# Designing a minibinder against a DUF5655 domain-containing protein

The target, from a DUF5655 domain-containing protein of a Bacillota bacterium, has this sequence: MDWYFTGSEWALPLFEAARQAILEAAGPGGSMTVQKTQIAFRIGPPGGCRPLQFAFLWLPRDGRRLPRAEGRPQRYLALTFGLGRREENPRIAAASEPYPGRFTHHMPLGAPSDLDETVRSWLREAAVFAVEKQRRRK

The starting design is a 92-residue minibinder: DEELLELVREAYARLSPEERARLYREFDREFDDEVLDSIRRYARRRGLDYPDTLARVGLYFILVYLGDDAVDTDEVEDILEYLYDNGVIRIN

Modelled complex:
Amino acid sequence: MDWYFTGSEWALPLFEAARQAILEAAGPGGSMTVQKTQIAFRIGPPGGCRPLQFAFLWLPRDGRRLPRAEGRPQRYLALTFGLGRREENPRIAAASEPYPGRFTHHMPLGAPSDLDETVRSWLREAAVFAVEKQRRRK
Amino acid sequence: DEELLELVREAYARLSPEERARLYREFDREFDDEVLDSIRRYARRRGLDYPDTLARVGLYFILVYLGDDAVDTDEVEDILEYLYDNGVIRIN
Repeated sequence: MDWYFTGSEWALPLFEAARQAILEAAGPGGSMTVQKTQIAFRIGPPGGCRPLQFAFLWLPRDGRRLPRAEGRPQRYLALTFGLGRREENPRIAAASEPYPGRFTHHMPLGAPSDLDETVRSWLREAAVFAVEKQRRRK
Repeated sequence: DEELLELVREAYARLSPEERARLYREFDREFDDEVLDSIRRYARRRGLDYPDTLARVGLYFILVYLGDDAVDTDEVEDILEYLYDNGVIRIN
């Protein structure tokens, strides 16, 4: 945990708020993994299927960042999640469809209060989508 | 969408061998290990050249994901299959 935020300790309180909201949406058995470029969150009890990724946090660094938009905080932690539909809310800084039927959304988090009911609802929807997506593959 | 797929095919086609090698090295250095491993395994399974496959897939990620940031690593194979089926990473 500490190594990912080395040099960016300003983000730790924000990360903890986001972590709490994401794991709450994941429910019992939710987990996280620190990867090289992002922190991935998974859902599901291990006994059913292997844990499924549904949301990610990442710091904009090494030239990678969300598109500039009016009102974007200068310092932010990026939140990413997948849905089965394209969300048009202005808080979404970027969205893409990497393959048919899956829409990846990115938004900036500038303060712990950004983890509001709107965002929590999207995280719950993302968790449901991950499960539904897996069931259709098998 | 088909427009993005064609953009990748055209962009890659315009690159010199030296430019393709530079893309490969950059993506090999910057992408998460799970992403690289999935691409490598897929390329091996399909008989594809790994550096060529990574360069093409990396170009698609730039157009779709702004790089490999926040790529759902559980879905890399789904993306690769989509790109293969649509001629982005097939061998000619």

The site on the target includes a polar loop from Q35 to Q38, strands bearing Q53, F56, W58, T104 and H106, and a ring-rich loop with P98, Y99 and P100. Target K36, R64, R102, K133 and R137 supply positive charge. The binder meets this surface mainly with helices 4 and 5, the loop joining them, and the turn between helices 2 and 3.

All structures and binding effects described here are computed, and none is measured. Each step makes several substitutions together in the working design, the best one so far, and is judged against it.

## Around target R64 and helix 5

Step 1 makes E30L and D69H, and the pair is predicted to be beneficial. Both original acids form salt bridges with target R64. Afterwards H69 still rests against that arginine, while L30 only grazes target K36 and T37. The new contacts do not explain the gain, but they suggest that these salt bridges are dispensable. Both substitutions enter the working design.

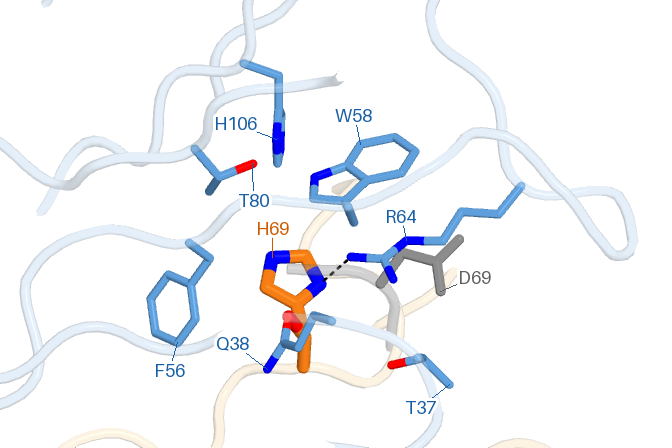
D69H near target W58, R64 and H106, with the old binder laid onto the new pose, the old side chain gray, the new one orange and target residues blue. These views use one predicted model apiece and draw its polar contacts as dashes; the text goes by what most predictions agree on, which may be fewer bonds.

Step 2 combines Y60K, D68S and D78A, for a large predicted loss. In the working design, Y60 hydrogen-bonds to the backbone of target P98, D78 pairs with target K133 and R137, and D68 has little contact. The variant cannot be placed reliably, so its contacts are unknown. Removing acids and adding a lysine plausibly suits this basic site poorly.

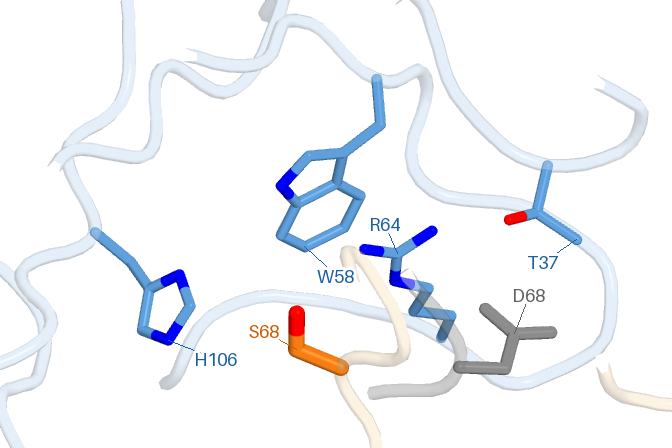
D68S near target T37, W58, R64 and H106, with the variant laid onto the earlier design's pose.

Step 3, with G67D, H69D and V71I, underperforms in silico. D67 makes no lasting contact, D69 trades the histidine's packing against target R64 for a backbone hydrogen bond, and the backbone of I71 bonds to target Q38. Together with step 1, this hints that histidine suits position 69 better than aspartate, although neither step isolates it.

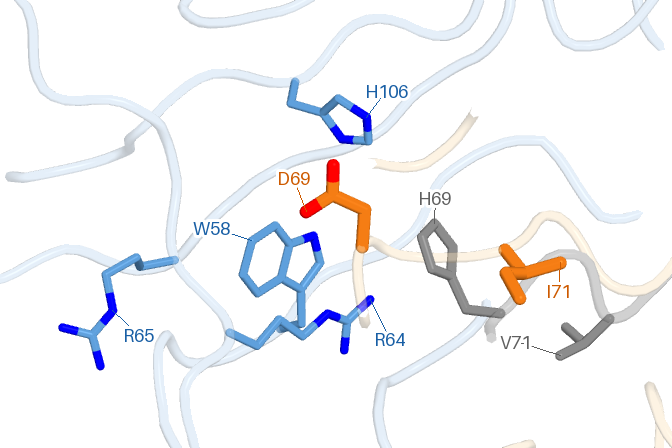
H69D and V71I with target W58, R64, R65 and H106, the old binder laid onto the new pose.

Step 4 introduces E34D, V64L and E75D and is predicted to be neutral. L64 reaches target S96 as well as P98. D75 keeps the glutamate's salt bridges to target R102 and K133 and adds R137. Meanwhile, binder D78 loses its bridge to K133, and position 34 loosens against target Q35. These changes may cancel, and the working design stays as it is.

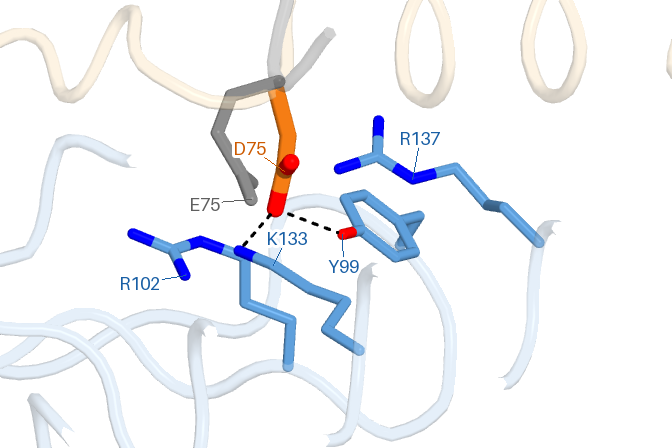
E75D among target Y99, R102, K133 and R137.

Step 5 makes R29E and Y65E, and predicted affinity is lower. The backbone hydrogen bond from position 29 to target K36 fades to a glancing contact. Position 65 only brushes target H106, with either side chain. The lost bond may be the cause; in any case, extra negative charge is no sure route to improvement on a basic target.

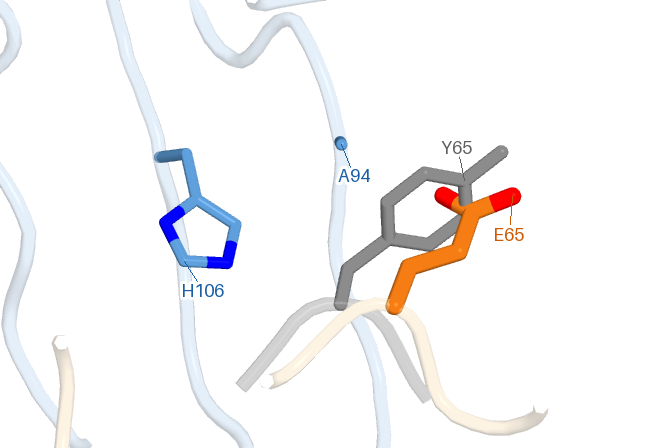
Y65E beside target A94 and H106.

## The basic patch at target R102 and K133

Step 6 brings together E34S, G67L and E75R, with a strongly negative predicted effect. E75 hydrogen-bonds to target Y99 and forms salt bridges with R102 and K133. Arginine instead bonds to the backbone of target A130 and sits close to target R50 and R102, where repulsion is a likely cost. Neither S34 nor L67 holds a contact, and binder R29 and F31 lose their backbone bonds to target K36.

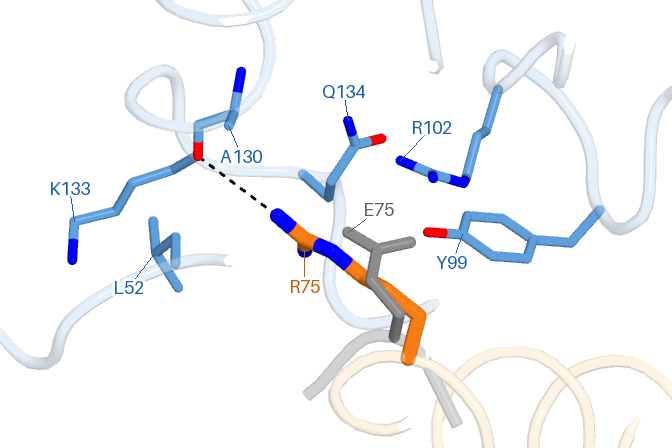
E75R among target Y99, R102, A130 and K133.

Step 7 pairs L30A with E75D and gives a predicted gain. Alanine grazes target K36 and T37 just as leucine does, and aspartate keeps the glutamate's bonds to target Y99, R102 and K133. The contacts offer no explanation, and since E75D also appears in the neutral step 4, it cannot be credited alone. Both substitutions are carried forward.

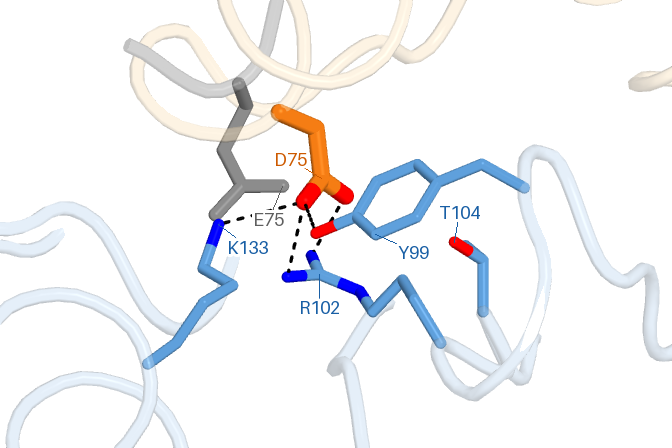
E75D with target Y99, R102, T104 and K133.

Step 8 makes E34R and D75K and is predicted to be highly deleterious. Beforehand, E34 lies against target Q35 and D75 pairs with target R102 and K133; afterwards, no dependable binding arrangement emerges. As in step 6, a positive side chain at 75 probably conflicts with the basic patch, though position 34 changes both times too.

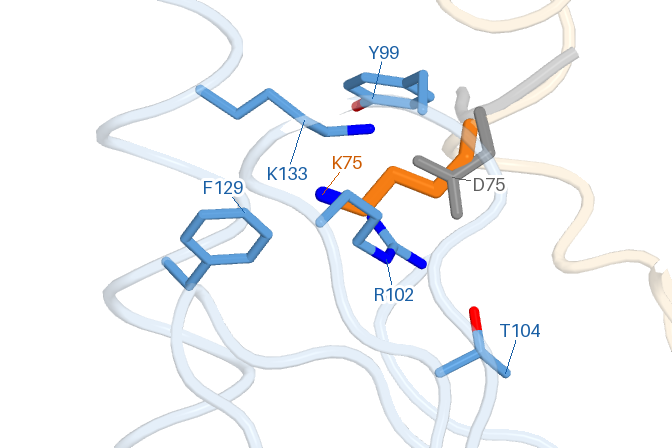
D75K near target Y99, R102 and K133, with the variant laid onto the earlier design's pose.

## The target loop from Q35 to Q38

With D32Y and Y60V in step 9, predicted affinity is far lower. D32 normally hydrogen-bonds to the backbone of target K36 and T37 and to the T37 side chain, a job suited to a compact carboxylate. Tyrosine is unlikely to reproduce that geometry, and a valine side chain cannot make Y60's hydrogen bond to target P98. Either loss could matter, but the variant's placement is too uncertain to tell.

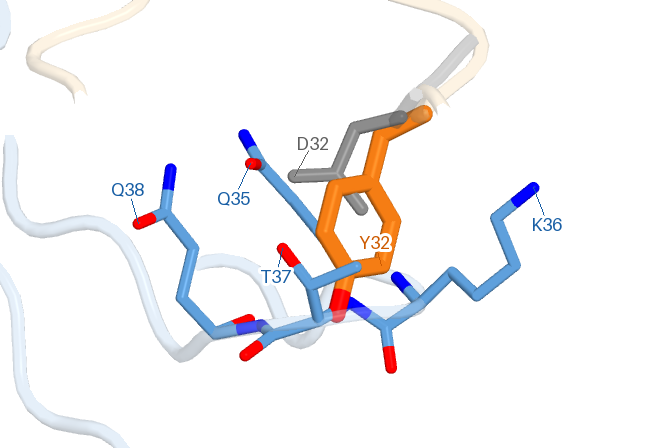
D32Y beside target Q35 to Q38, with the variant laid onto the earlier design's pose.

Step 10 changes the binder loop after helix 4 with L66G, D68F and A70G, and it outperforms the working design in silico. The old residues have at most faint contacts. Now the backbones of F68 and G70 hydrogen-bond to target T37 and Q38, respectively, while G66 skims target R64. Nearby, binder Y65 gains a backbone bond to target H106, H69 settles against target W58, and D72 adds a salt bridge to target K133.

Glycine permits backbone angles that other residues resist, so the loop may now follow the target more closely. Notice that F68 bonds through its main chain, which says little about the value of its ring. All three substitutions join the working design.

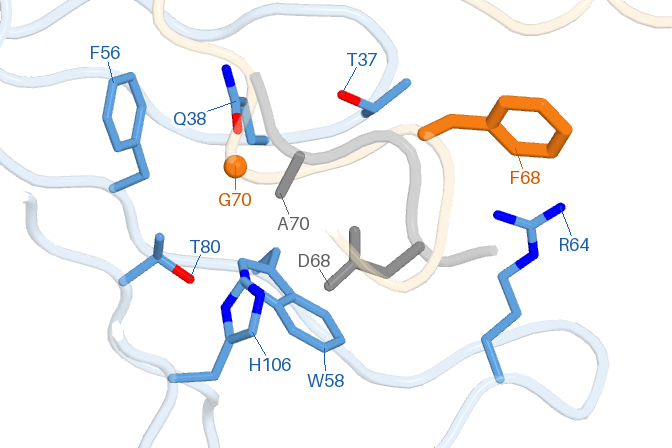
A70G and D68F with target T37, Q38, W58, R64 and H106.

## Target P98 to P100 and its surroundings

Step 11 makes E34D and Y82A, and the predicted loss is large. The ring of Y82, in helix 5, lies against target Y99 and P100, which alanine fails to reach. In helix 4, V64 loses its contacts with target S96 and P98, and Y65 its bond to target H106. D34 gains a hydrogen bond to target Q35, and E34D is also part of the neutral step 4, so the missing ring is the likelier cause.

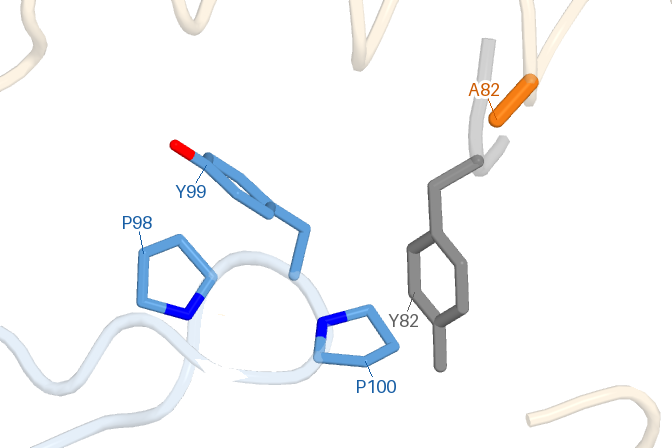
Y82A beside target P98, Y99 and P100.

In step 12, the predicted effect of D72S, D78A and I79V is negative. Position 72 gives up target F56 and its salt bridges to R102 and K133, touching Q53 instead. A78 still meets target Y99 but loses the hydrogen bond to it and the bridge to R137. V79 retains the isoleucine's contacts with target P98 and Y99, which points toward the lost acids as the main cost.

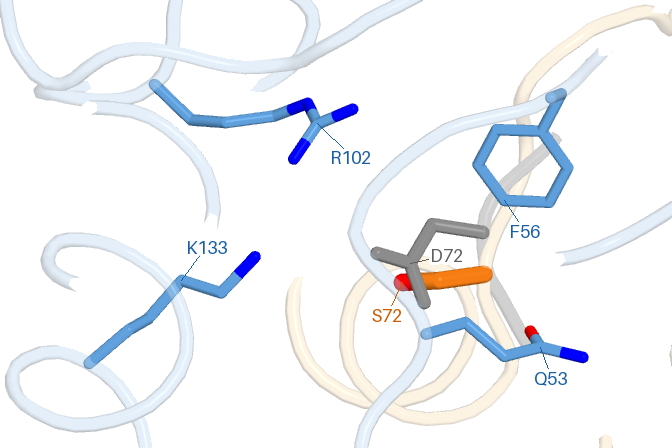
D72S among target Q53, F56, R102 and K133.

Step 13 combines D32P and Y65G and underperforms by a wide margin in silico. Proline still touches target Q35 but lacks the aspartate's hydrogen bonds to K36 and T37. Glycine removes the ring that lies against target P98 and T104, and the backbone bond to H106 goes too. Binder D28, A30 and D33 find new bonds to the target's polar loop, apparently too little to compensate.

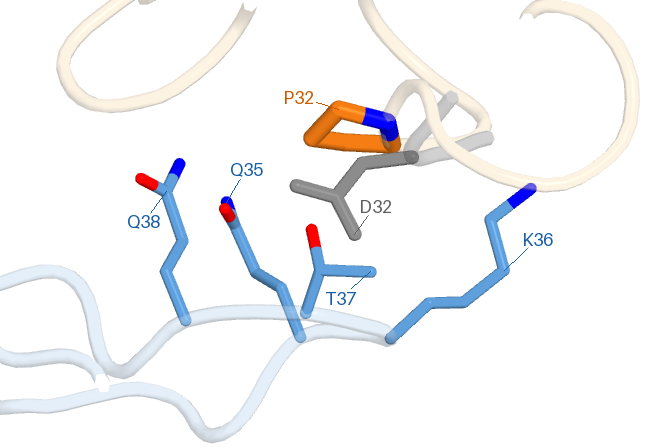
D32P beside target Q35, K36, T37 and Q38.

Step 14, with A30L and V71L, is predicted to be deleterious. Position 30 remains marginal to the interface. L71 reaches target P98 but lacks the valine's backbone bond to target Q38, while binder V64 loses its hold on S96 and P98. The longer side chain may displace V64, though restoring L30 also undoes part of step 7.

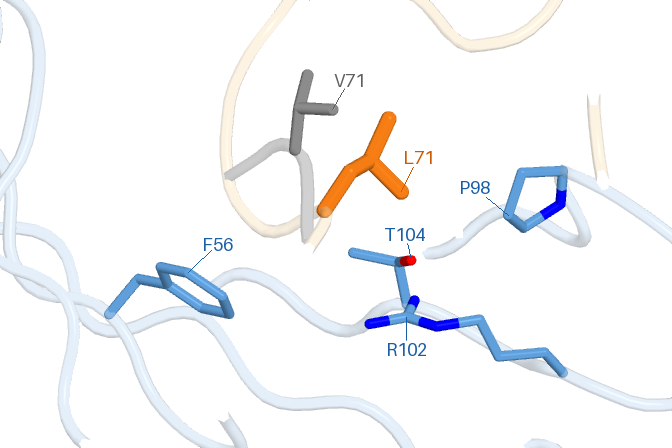
V71L with target F56, P98, R102 and T104.

## Helices 4 and 5 and their connecting loop

Step 15 introduces D28E, V64A and Y65G, giving a predicted loss. E28 merely brushes target K36. Positions 64 and 65 disengage from target S96, P98, T104 and H106, and the following binder loop loses backbone bonds from F68 to target T37 and from V71 to target Q38. The larger side chains may both cover P98 and help position that loop; glycine may also weaken the end of the helix.

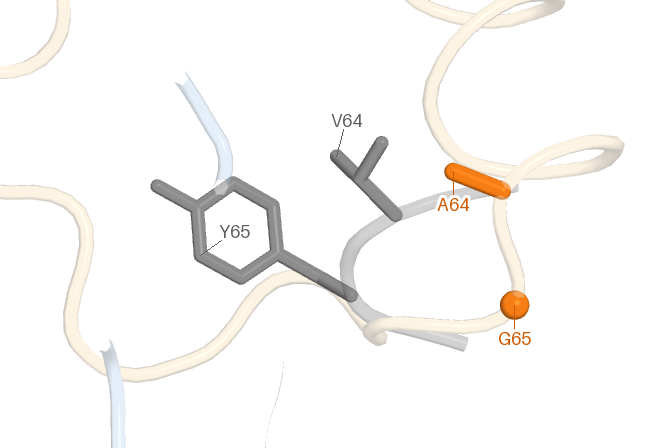
Y65G and V64A, with the old binder laid onto the new pose and no target residue near enough to draw.

Step 16 makes Y60F and H69Y, and predicted affinity is lower. Phenylalanine keeps the ring against target P98 but has no hydroxyl to bond to its backbone. Y69 stays on target W58, leaves T37, and spreads onto target R64, L66 and H106, while binder V64 and Y65 lose contacts. A broader footprint at one position may come at its neighbors' expense, though the missing hydroxyl could also account for the result.

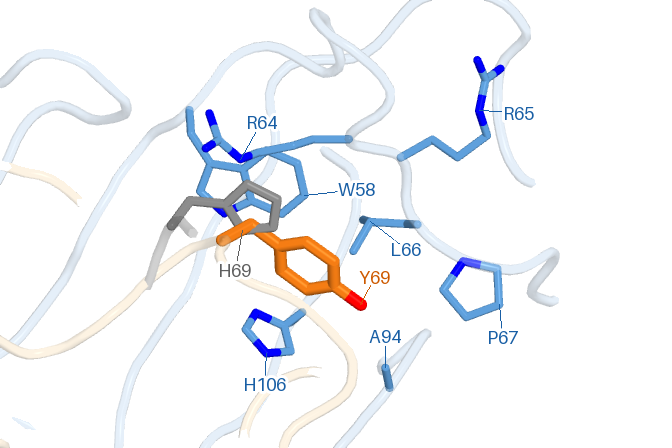
H69Y among target W58, R64, L66 and H106.

For Y60E and D78N in step 17, the predicted effect is strongly negative. E60 loses the tyrosine's contacts with target P98, and binder V64 and Y65 again lose their backbone bonds. N78 preserves the hydrogen bond to target Y99 but, being uncharged, forms no salt bridge with R137. Weaker seating of helix 4 and the lost charge pair probably both contribute.

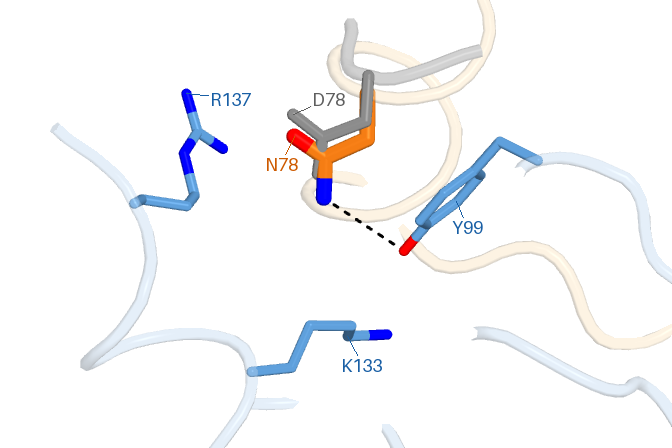
D78N with target Y99, K133 and R137.

Step 18 combines D33Y, V71A and I79F, for a large predicted loss. Y33 loses even the aspartate's faint contact with target K36, and A71 lacks the backbone bond to target Q38. F79 touches target P98 and Y99 as isoleucine does, yet binder Y60 and V64 no longer rest against P98. The bulkier ring may crowd them out, but its effect is not isolated.

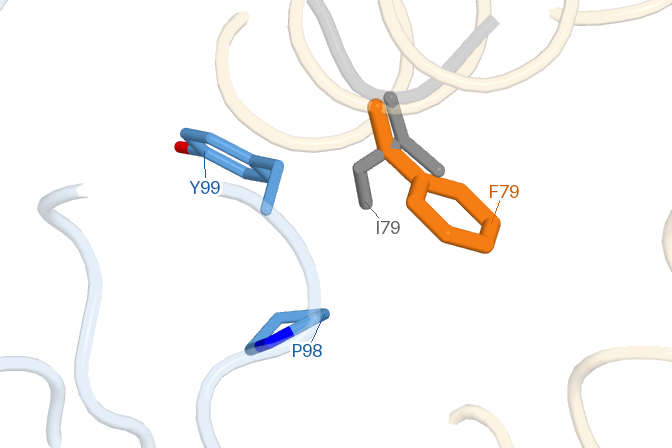
I79F beside target P98 and Y99.

## The whole interface

The best design is the one from step 10, with predicted affinity far higher than at the start. Relative to the starting sequence, it carries E30A, L66G, D68F, D69H, A70G and E75D.

Its sequence is: DEELLELVREAYARLSPEERARLYREFDRAFDDEVLDSIRRYARRRGLDYPDTLARVGLYFILVYGGFHGVDTDDVEDILEYLYDNGVIRIN

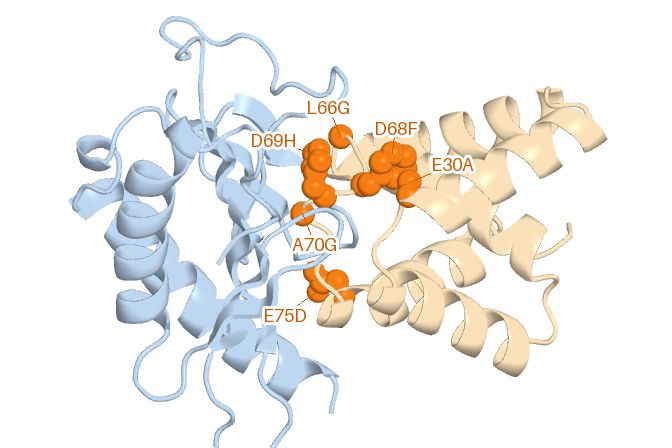
The final complex, with the target pale blue, the binder pale orange and side chains that differ from the start as orange spheres.

Because substitutions always come in groups, preferences at single positions are inferences. Around target P98, Y99 and P100, the predictions favor a fitted nonpolar surface: tyrosines at binder positions 60, 65 and 82, with medium-sized aliphatic side chains at 64 and 79. Facing target R102, K133 and R137, they favor acids at binder positions 72, 75 and 78. Along the target loop from Q35 to Q38, they favor binder D32 and a glycine-containing loop from 66 to 71 that bonds through its backbone, with valine at 71 and H69 against target W58.

The predictions disfavor positive charge at binder position 75, removal of the acids at 32, 72 or 78, and replacement of those tyrosines. They also argue against added bulk at 69, 71 or 79, particularly where helix 4 then loses its contacts around target P98.